# Side-chain swaps in a nanobody against a cystatin domain-containing protein

The target was a cystatin domain-containing protein from Petrosaviidae.

Target sequence: MRIFPLFLSSLLVSASAANVRSSQDVGDWKPIKNLRDPHVLEIARFAVAEHNKEADVVLKLGRVVRGEIQVASGINYRLVIQAASARGGDNEYVAVVWEKSWQNFRRLTSFRPLEP

Starting nanobody sequence: QVQLQESGGGLVQPGGSLRLSCAASGFTFSGYLMYWVRQAPEKGLEWVSTIFLYGDDIYYKDSVKGRFTVSRDNAKNTLYLQMNSLKPEDAAQYYCAAHSFPGSGKKQYRGQGTQVTVSS

Modelled complex:
């Protein structure tokens, strides 16, 4: 088991989620049932494009490895993606995207390497 | 040429049920994320539910979760909203809406709506 259980991180997130209970409609993170749904791929493409723009880099999306969705003030996507750098090495990243499609709104809120 | 036509609204008592339908034409229905929004008098549009293109991933506003069920039939180009245990606060004009792949923004469609009234 390489990844330490997120117990402490989950407790901190849970405490934040408990506080956010008053912000209404904040749900738990739930696995995406169909990772092959074209919308999931579209969110991943958006995340890579926004990260490339912000960090002035060129990553190329390979695939979505896994993902979760959280209902909040909108829909949050937390995706583990595989992407290649200009040097050709594939790495995994965790991307978080906030979307309110009824407002034509989408924002990359986090993009980080998955721990080695 | 694009049409989204909602139907199935009406007057019900609290605790009652309605089934809304949204018939789509003029675009490739299966290529669109579908969602329901609603608008009560003097309020803004409120998101109700979203269903992904393949219909496996479905999400609800917390206040309707467990009472409402969204579904889609891509073969019939139709979106549905089954509304059970209706409450006075659910009374609104209900709109179905379609959103194409992000980046276009140009391909958002919304119907004319169907009225849901909940009164004793």
């Amino acid at each position: 088991m390489r990844i330490f259980p997120l117990f402490l991180s989950s407790l901190l997130v849970s405490a934040s989620a408990a506080n956010v209970r008053s912000s209404q409609d904040v749900g738990d993170w739930k696995p995406i049932k169909n990772l092959r749904d074209p919308h999931v791929l579209e969110i991943a493409r958006f995340a890579v494009a926004e990260h490339n723009k912000e960090a002035d880099v060129v990553l190329k999306l390979g695939r979505v490895v896994r993902g979760e969705i959280q209902v909040a003030s909108g829909i949050n996507y937390r995706l583990v993606i595989q992407a290649a750098s200009a040097r050709g090495g594939d790495n995994e990243y965790v991307a978080v995207v906030w979307e309110k499609s009824w407002q034509n709104f989408r924002r990359l809120t986090s993009f980080r390497p998955l721990e080695p | 040429q694009v049409q989204l036509q909602e139907s199935g609204g009406g007057l019900v008592q609290p605790g009652g049920s309605l089934r809304l339908s949204c018939a789509a034409s003029g675009f490739t229905f299966s290529g669109y994320l579908m969602y329901w929004v609603r608008q009560a008098p003097e309020k803004g549009l409120e998101w109700v539910s979203t269903i992904f293109l393949y219909g496996d991933d479905i999400y609800y506003k917390d206040s309707v979760k467990g009472r409402f069920t969204v579904s889609r039939d891509n073969a019939k180009n139709t979106l549905y909203l089954q509304m059970n245990s209706l409450k006075p606060e659910d009374a609104a004009q209900y709109y179905c809406a379609a959103h194409s792949f992000p980046g276009s923004g140009k391909k958002q469609y919304r119907g004319q709506g169907t009225q849901v009234t909940v009164s004793s």

Each variant's structure and change in binding were computed, not measured.

## G103Y

Were the binder to take on G103Y, the predicted result would be a large loss of binding. Gly103, in CDR3, had only grazed target Glu42, and with tyrosine there the binder could not be placed reliably. The loop may have needed glycine's flexibility or small size.

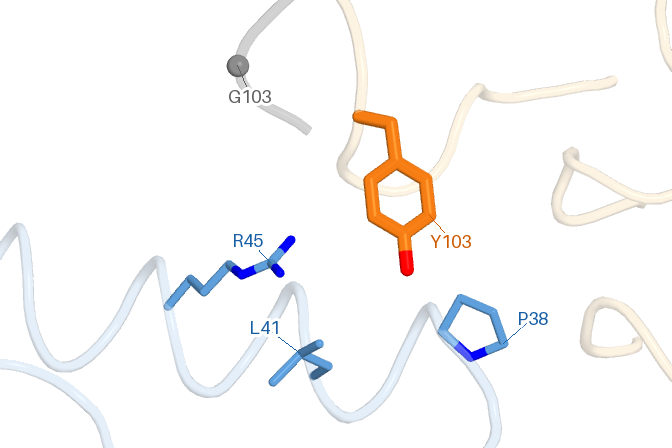
G103Y laid onto the earlier pose, with the old residue in gray, the new in orange, and target Pro38, Leu41 and Arg45 in blue. In every panel, a dashed line is a polar contact in that particular model; some don't hold up in repeat predictions, and the text doesn't count them.

## D57N

When D57N was applied, predicted binding went up sharply. In CDR2, Asn57 kept the aspartate's hydrogen bonds to the backbone of target Lys33 and Asn34, while its packing moved from Lys33 to Asn34. The amide plausibly preserved the polar fit while removing a negative charge near target Asp37. This variant became the incumbent.

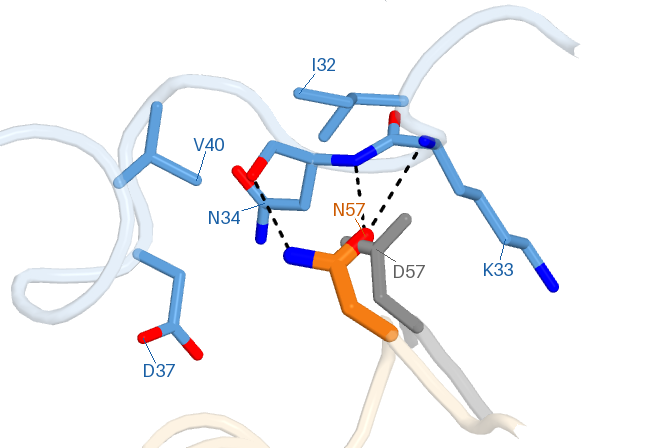
D57N beside target Lys33, Asn34 and Asp37.

## N57K

According to the prediction, N57K made the binder far worse at holding the target. Asn57 had hydrogen-bonded to the backbone of target Lys33 and Asn34, whereas the lysine variant had no dependable pose. A long, charged side chain probably could not stand in for the short amide.

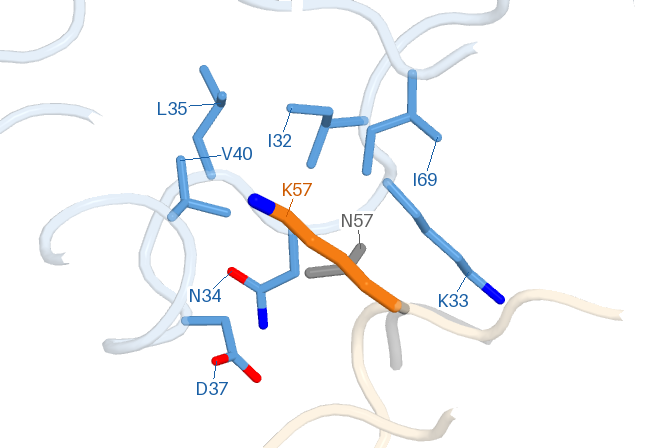
N57K laid onto the earlier pose, near target Lys33, Asn34 and Asp37.

## L33I and F52Y

Given L33I and F52Y, binding was expected to be greatly diminished. Leu33 in CDR1 had rested against target His39, and Phe52 in CDR2 against target Asp37, His39, Val40, Ile69 and Tyr77. The new complex was too uncertain to interpret, so either the altered branching or the added hydroxyl could have been responsible.

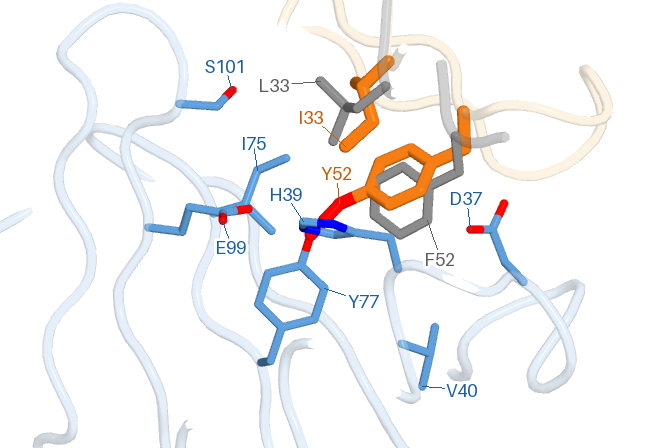
L33I and F52Y with target Asp37, His39, Val40 and Tyr77.

## F52M and D56Y

There was reason to expect that F52M with D56Y made binding much weaker. Met52 kept all of the phenylalanine's partners except target Ile69. Asp56, also in CDR2, had hydrogen-bonded to target Asn34, but Tyr56 merely brushed that residue and Lys33. The lost bond may have mattered, although neither swap was tested alone.

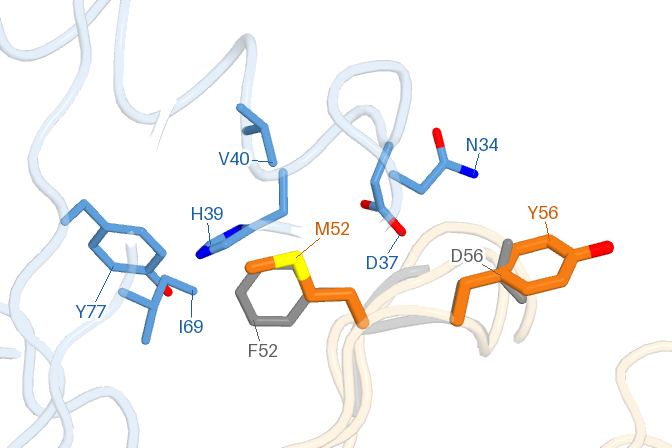
F52M and D56Y with target Asn34, His39 and Ile69.

## L33H and Q108N

Had the binder taken on L33H and Q108N, the modelled result would have been a severe loss of binding. Leu33 had contacted target His39, while Gln108 in CDR3 only skimmed target Ser101, Trp102 and Asn104. No trustworthy pose emerged to show what either replacement did.

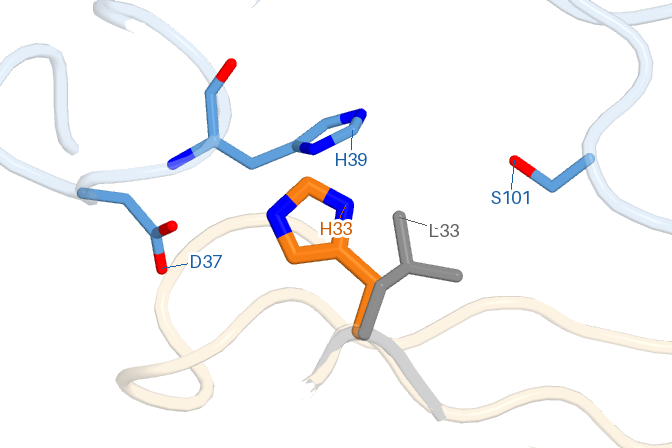
L33H laid onto the earlier pose, near target Asp37, His39 and Ser101.

## L53V and Y54V

With L53V and Y54V applied to CDR2, computed binding went down steeply. Both valines kept the backbone hydrogen bonds to target Asp37, and Val53 still met target Pro38. Val54, however, lost the tyrosine's packing against target Arg36 and Pro38, suggesting that it covered too little surface. Elsewhere, binder Asn57 stopped packing against target Asn34, and binder Phe101 traded target Glu42 for Phe46.

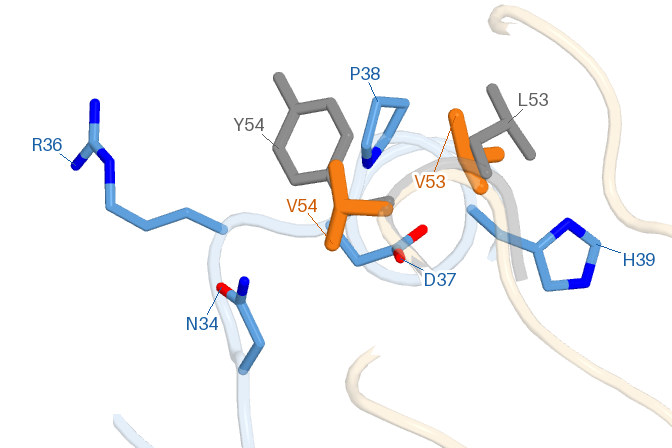
L53V and Y54V beside target Arg36, Asp37 and Pro38.

## Y54V and F101Q

By the prediction, Y54V with F101Q left the binder much less able to hold the target. Val54 retained only its backbone hydrogen bond to target Asp37. In CDR3, Phe101 had lain against target Glu42 and Arg106; Gln101 lost the arginine but hydrogen-bonded to target His39 and Glu42. The new bonds apparently did not make up for removing two aromatic rings.

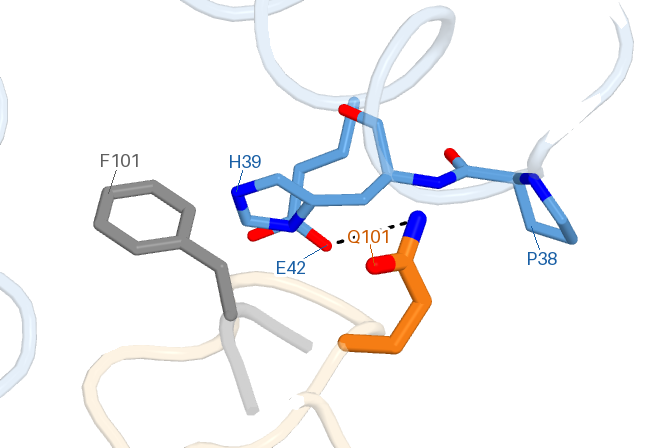
F101Q with target Pro38, His39 and Glu42, the old binder laid onto the new pose.

## L33H and T50S

Given L33H and T50S, the expectation was for sharply reduced binding. Leu33 had touched target His39, and Thr50 in CDR2 had touched target Ile75. Both swaps reduced aliphatic surface, a possible cause, but the variant's placement was too doubtful to confirm it.

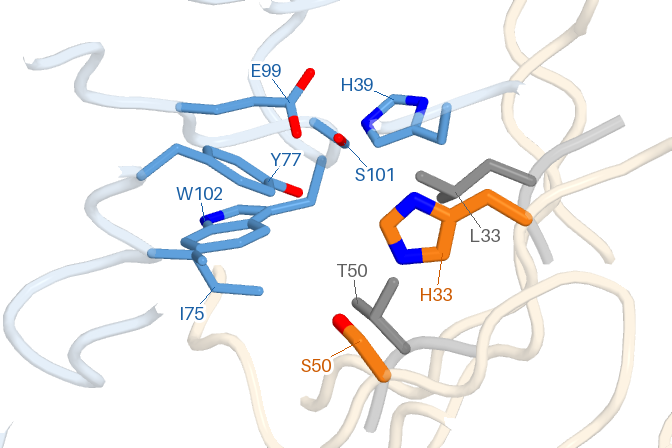
L33H and T50S with target His39, Ile75 and Trp102.

## N57T

N57T could be expected to make binding far weaker. The variant gave no reliable complex. Threonine is neutral and polar like asparagine, but its shorter, branched side chain may have failed to reach the backbone of target Lys33 and Asn34.

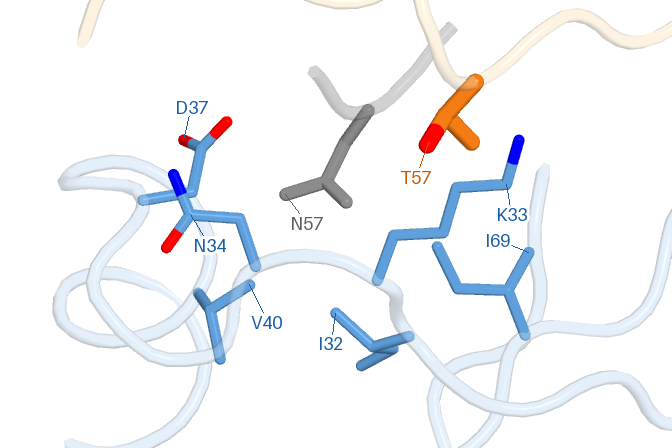
N57T beside target Lys33, Asn34 and Asp37.

## F52K and Y54N

Were the binder to adopt F52K and Y54N, a heavy loss of binding would be predicted. Phe52 had occupied a partly hydrophobic patch including target Val40, Ile69 and Tyr77, and Tyr54 had covered target Arg36 through Pro38. The new pose was unresolved, perhaps because charged and small polar side chains replaced that packing poorly.

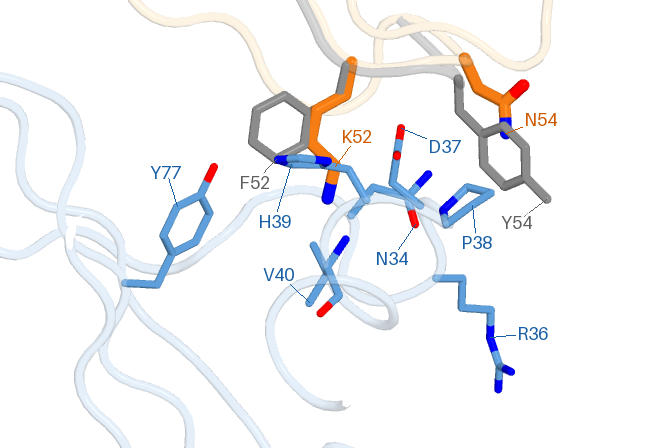
F52K and Y54N laid onto the earlier pose, near target Arg36, Pro38, Val40 and Tyr77.

## Y54F and Y59L

Once Y54F and Y59L were applied, modelled binding went down. Leu59 in CDR2 kept target Ile69 and Val71 and added Ile75, but Phe54 lost target Arg36 and Asp37, retaining only Pro38. Binder Leu53 also lost its backbone bond to target Asp37, and binder Asn57 its hold on target Asn34. This loosening of CDR2 seemed to outweigh the added hydrophobic contact.

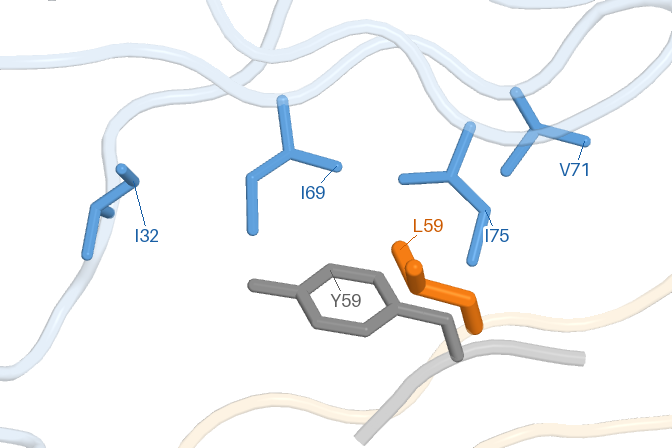
Y59L with target Ile32, Ile69, Val71 and Ile75.

## G55Y and D56L

According to the prediction, G55Y and D56L greatly worsened the binder's hold. Gly55 in CDR2 had lightly touched target Asp37, and Asp56 had hydrogen-bonded to target Asn34. No convincing pose was found. A leucine side chain cannot make that bond, and tyrosine may have strained the turn.

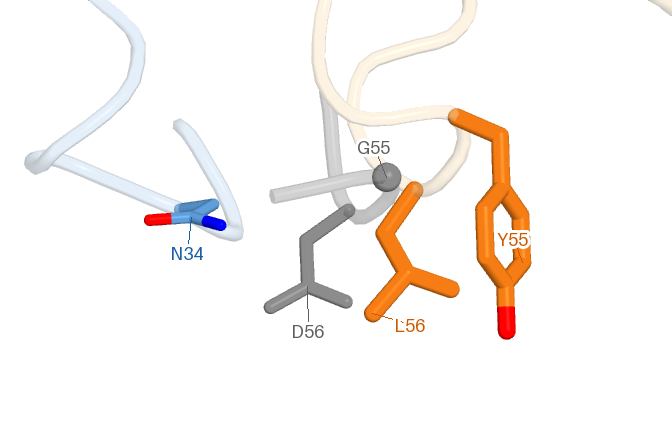
G55Y and D56L beside target Asn34.

## F52L and F101Y

Given F52L and F101Y, binding was expected to improve. Leu52 kept target Asp37 and His39 but gave up Val40, Ile69 and Tyr77, while Tyr101 met target Glu42 and Arg106 as phenylalanine had. Binder Tyr59 also lost target Val71. These contacts did not explain the gain, and neither swap could be credited alone. Both joined D57N in the new incumbent.

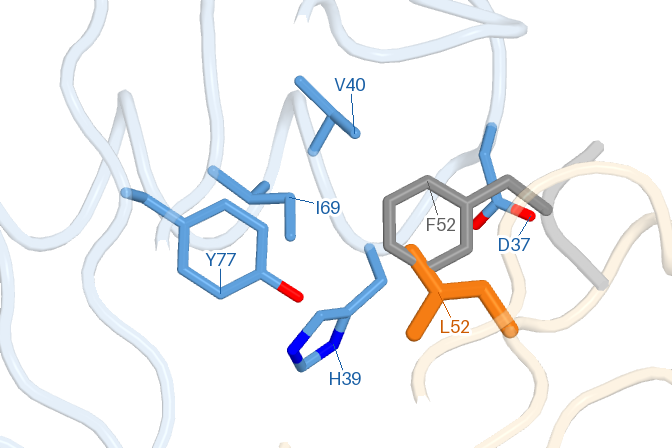
F52L with target Asp37, His39, Val40, Ile69 and Tyr77.

## L33N and H99S

There were grounds to expect much weaker binding with L33N and H99S. Asn33 exchanged leucine's packing against target His39 for a hydrogen bond. His99 in CDR3 had rested on target Ser101 and bonded to Asn104, whereas Ser99 made no lasting contact.

The binder shifted, gaining contacts that included a hydrogen bond from its Tyr35 to target Ser101. However, its Leu53 and Tyr54 lost their backbone bonds to target Asp37, and Tyr54 left target Arg36, probably a costly exchange.

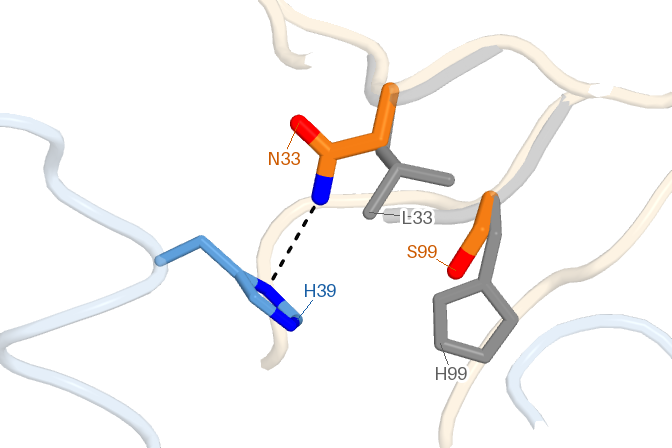
L33N and H99S with target His39, the old binder laid onto the new pose.

## L53Q and P102V

Had the binder taken on L53Q and P102V, the predicted result would have been essentially no change in binding. Gln53 preserved leucine's contact with target Pro38 and its bond to target Asp37, which used the binder's backbone. In CDR3, Pro102 had scarcely reached target Glu42, and Val102 had no steady partner. Little was gained or lost, and the incumbent stayed.

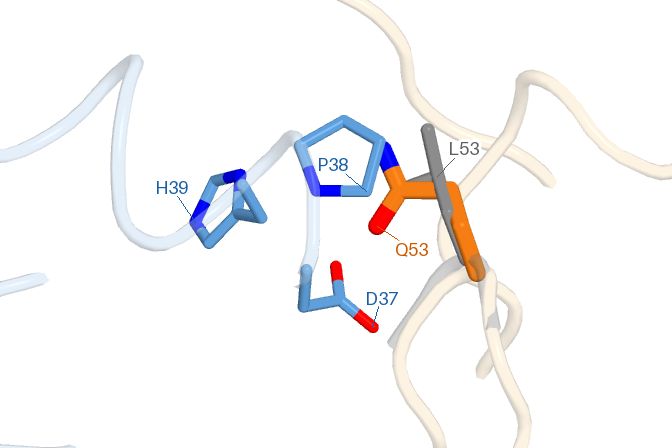
L53Q beside target Asp37, Pro38 and His39.

## N57D

When N57D was applied, predicted binding fell sharply. In place of asparagine's bonds to the backbone of target Lys33 and Asn34, the restored aspartate formed a salt bridge with target Lys30 in a different pose. The result reinforced the case for a neutral amide here and showed that a new salt bridge need not mean a better interface.

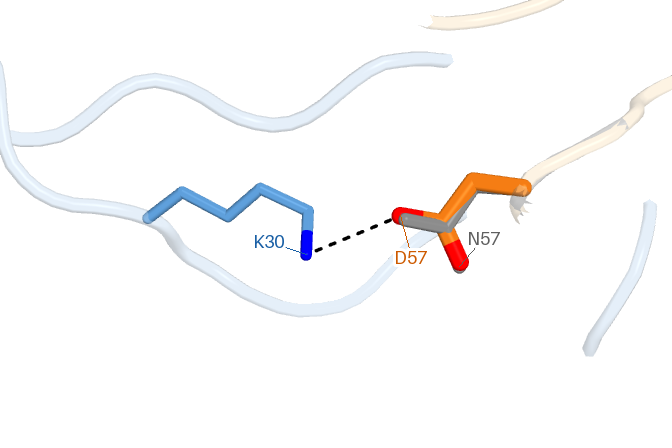
N57D with target Lys30, the old binder laid onto the new pose.

## S104G and Q108N

According to the prediction, S104G with Q108N made the binder about as good at holding the target as before. Binder position 104 in CDR3 had no stable contact as either residue. Gln108 had leaned on target Asn104, while Asn108 only grazed it and target Ser101.

Binder Trp47 gained target Ile75, perhaps offsetting the loss of binder His99's bond to target Asn104 and binder Tyr101's contact with target Arg106. The incumbent was retained.

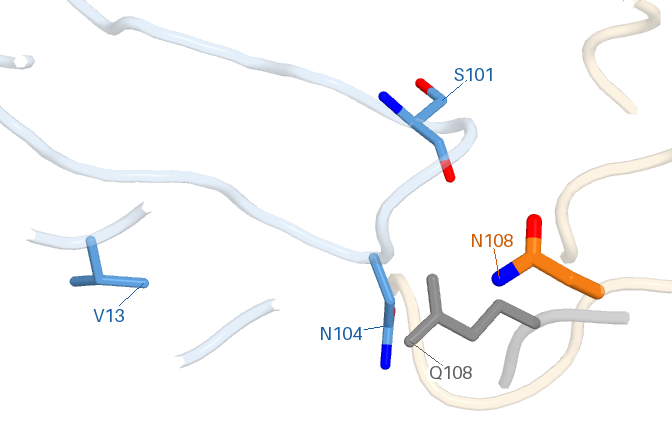
Q108N with target Val13, Ser101 and Asn104.

## The design carrying F52L, D57N and F101Y

The best design carried these three swaps. Its interface was modelled with confidence, and its predicted binding was far better than that of the starting nanobody.

Final sequence: QVQLQESGGGLVQPGGSLRLSCAASGFTFSGYLMYWVRQAPEKGLEWVSTILLYGDNIYYKDSVKGRFTVSRDNAKNTLYLQMNSLKPEDAAQYYCAAHSYPGSGKKQYRGQGTQVTVSS

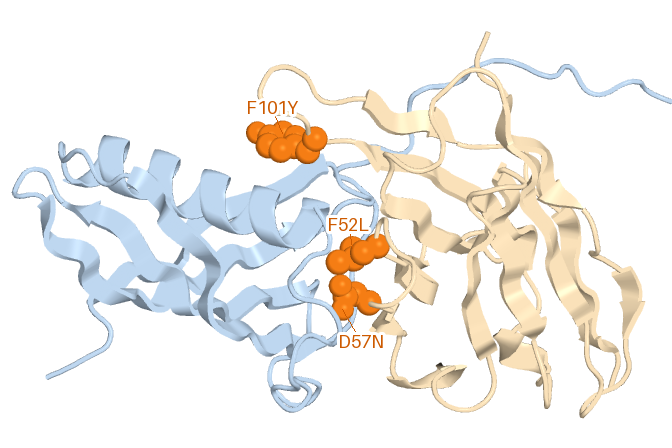
The final complex, with the target in pale blue, the binder in pale orange and the F52L, D57N and F101Y side chains as orange spheres.

The predictions favored a binder whose CDR2 followed the target from Lys33 to His39. The clearest preference was for asparagine at binder position 57, bonded to the target backbone; aspartate, lysine and threonine were each far worse. Paired swaps suggested, less firmly, keeping binder Asp56 for target Asn34 and binder Tyr54 for target Arg36 through Pro38, along with the backbone bonds from positions 53 and 54 to target Asp37. Position 53 tolerated glutamine.

Binder Leu52 against target His39 and binder Tyr101 against target Glu42 and Arg106 were favored as a pair. The binder's Tyr35, Val37 and Trp47 surrounded target Trp102 but were never varied, while its Tyr59 covered target Ile69 and Ile75 and its His99 met target Ser101 and Asn104.

The predictions argued against tyrosine in place of binder Gly103. They also disfavored every variant that replaced binder Leu33, Tyr54 or Asp56, or put tyrosine, methionine or lysine at position 52, although each of these carried a second swap. New polar contacts brought no predicted benefit when CDR2 lost part of its hold.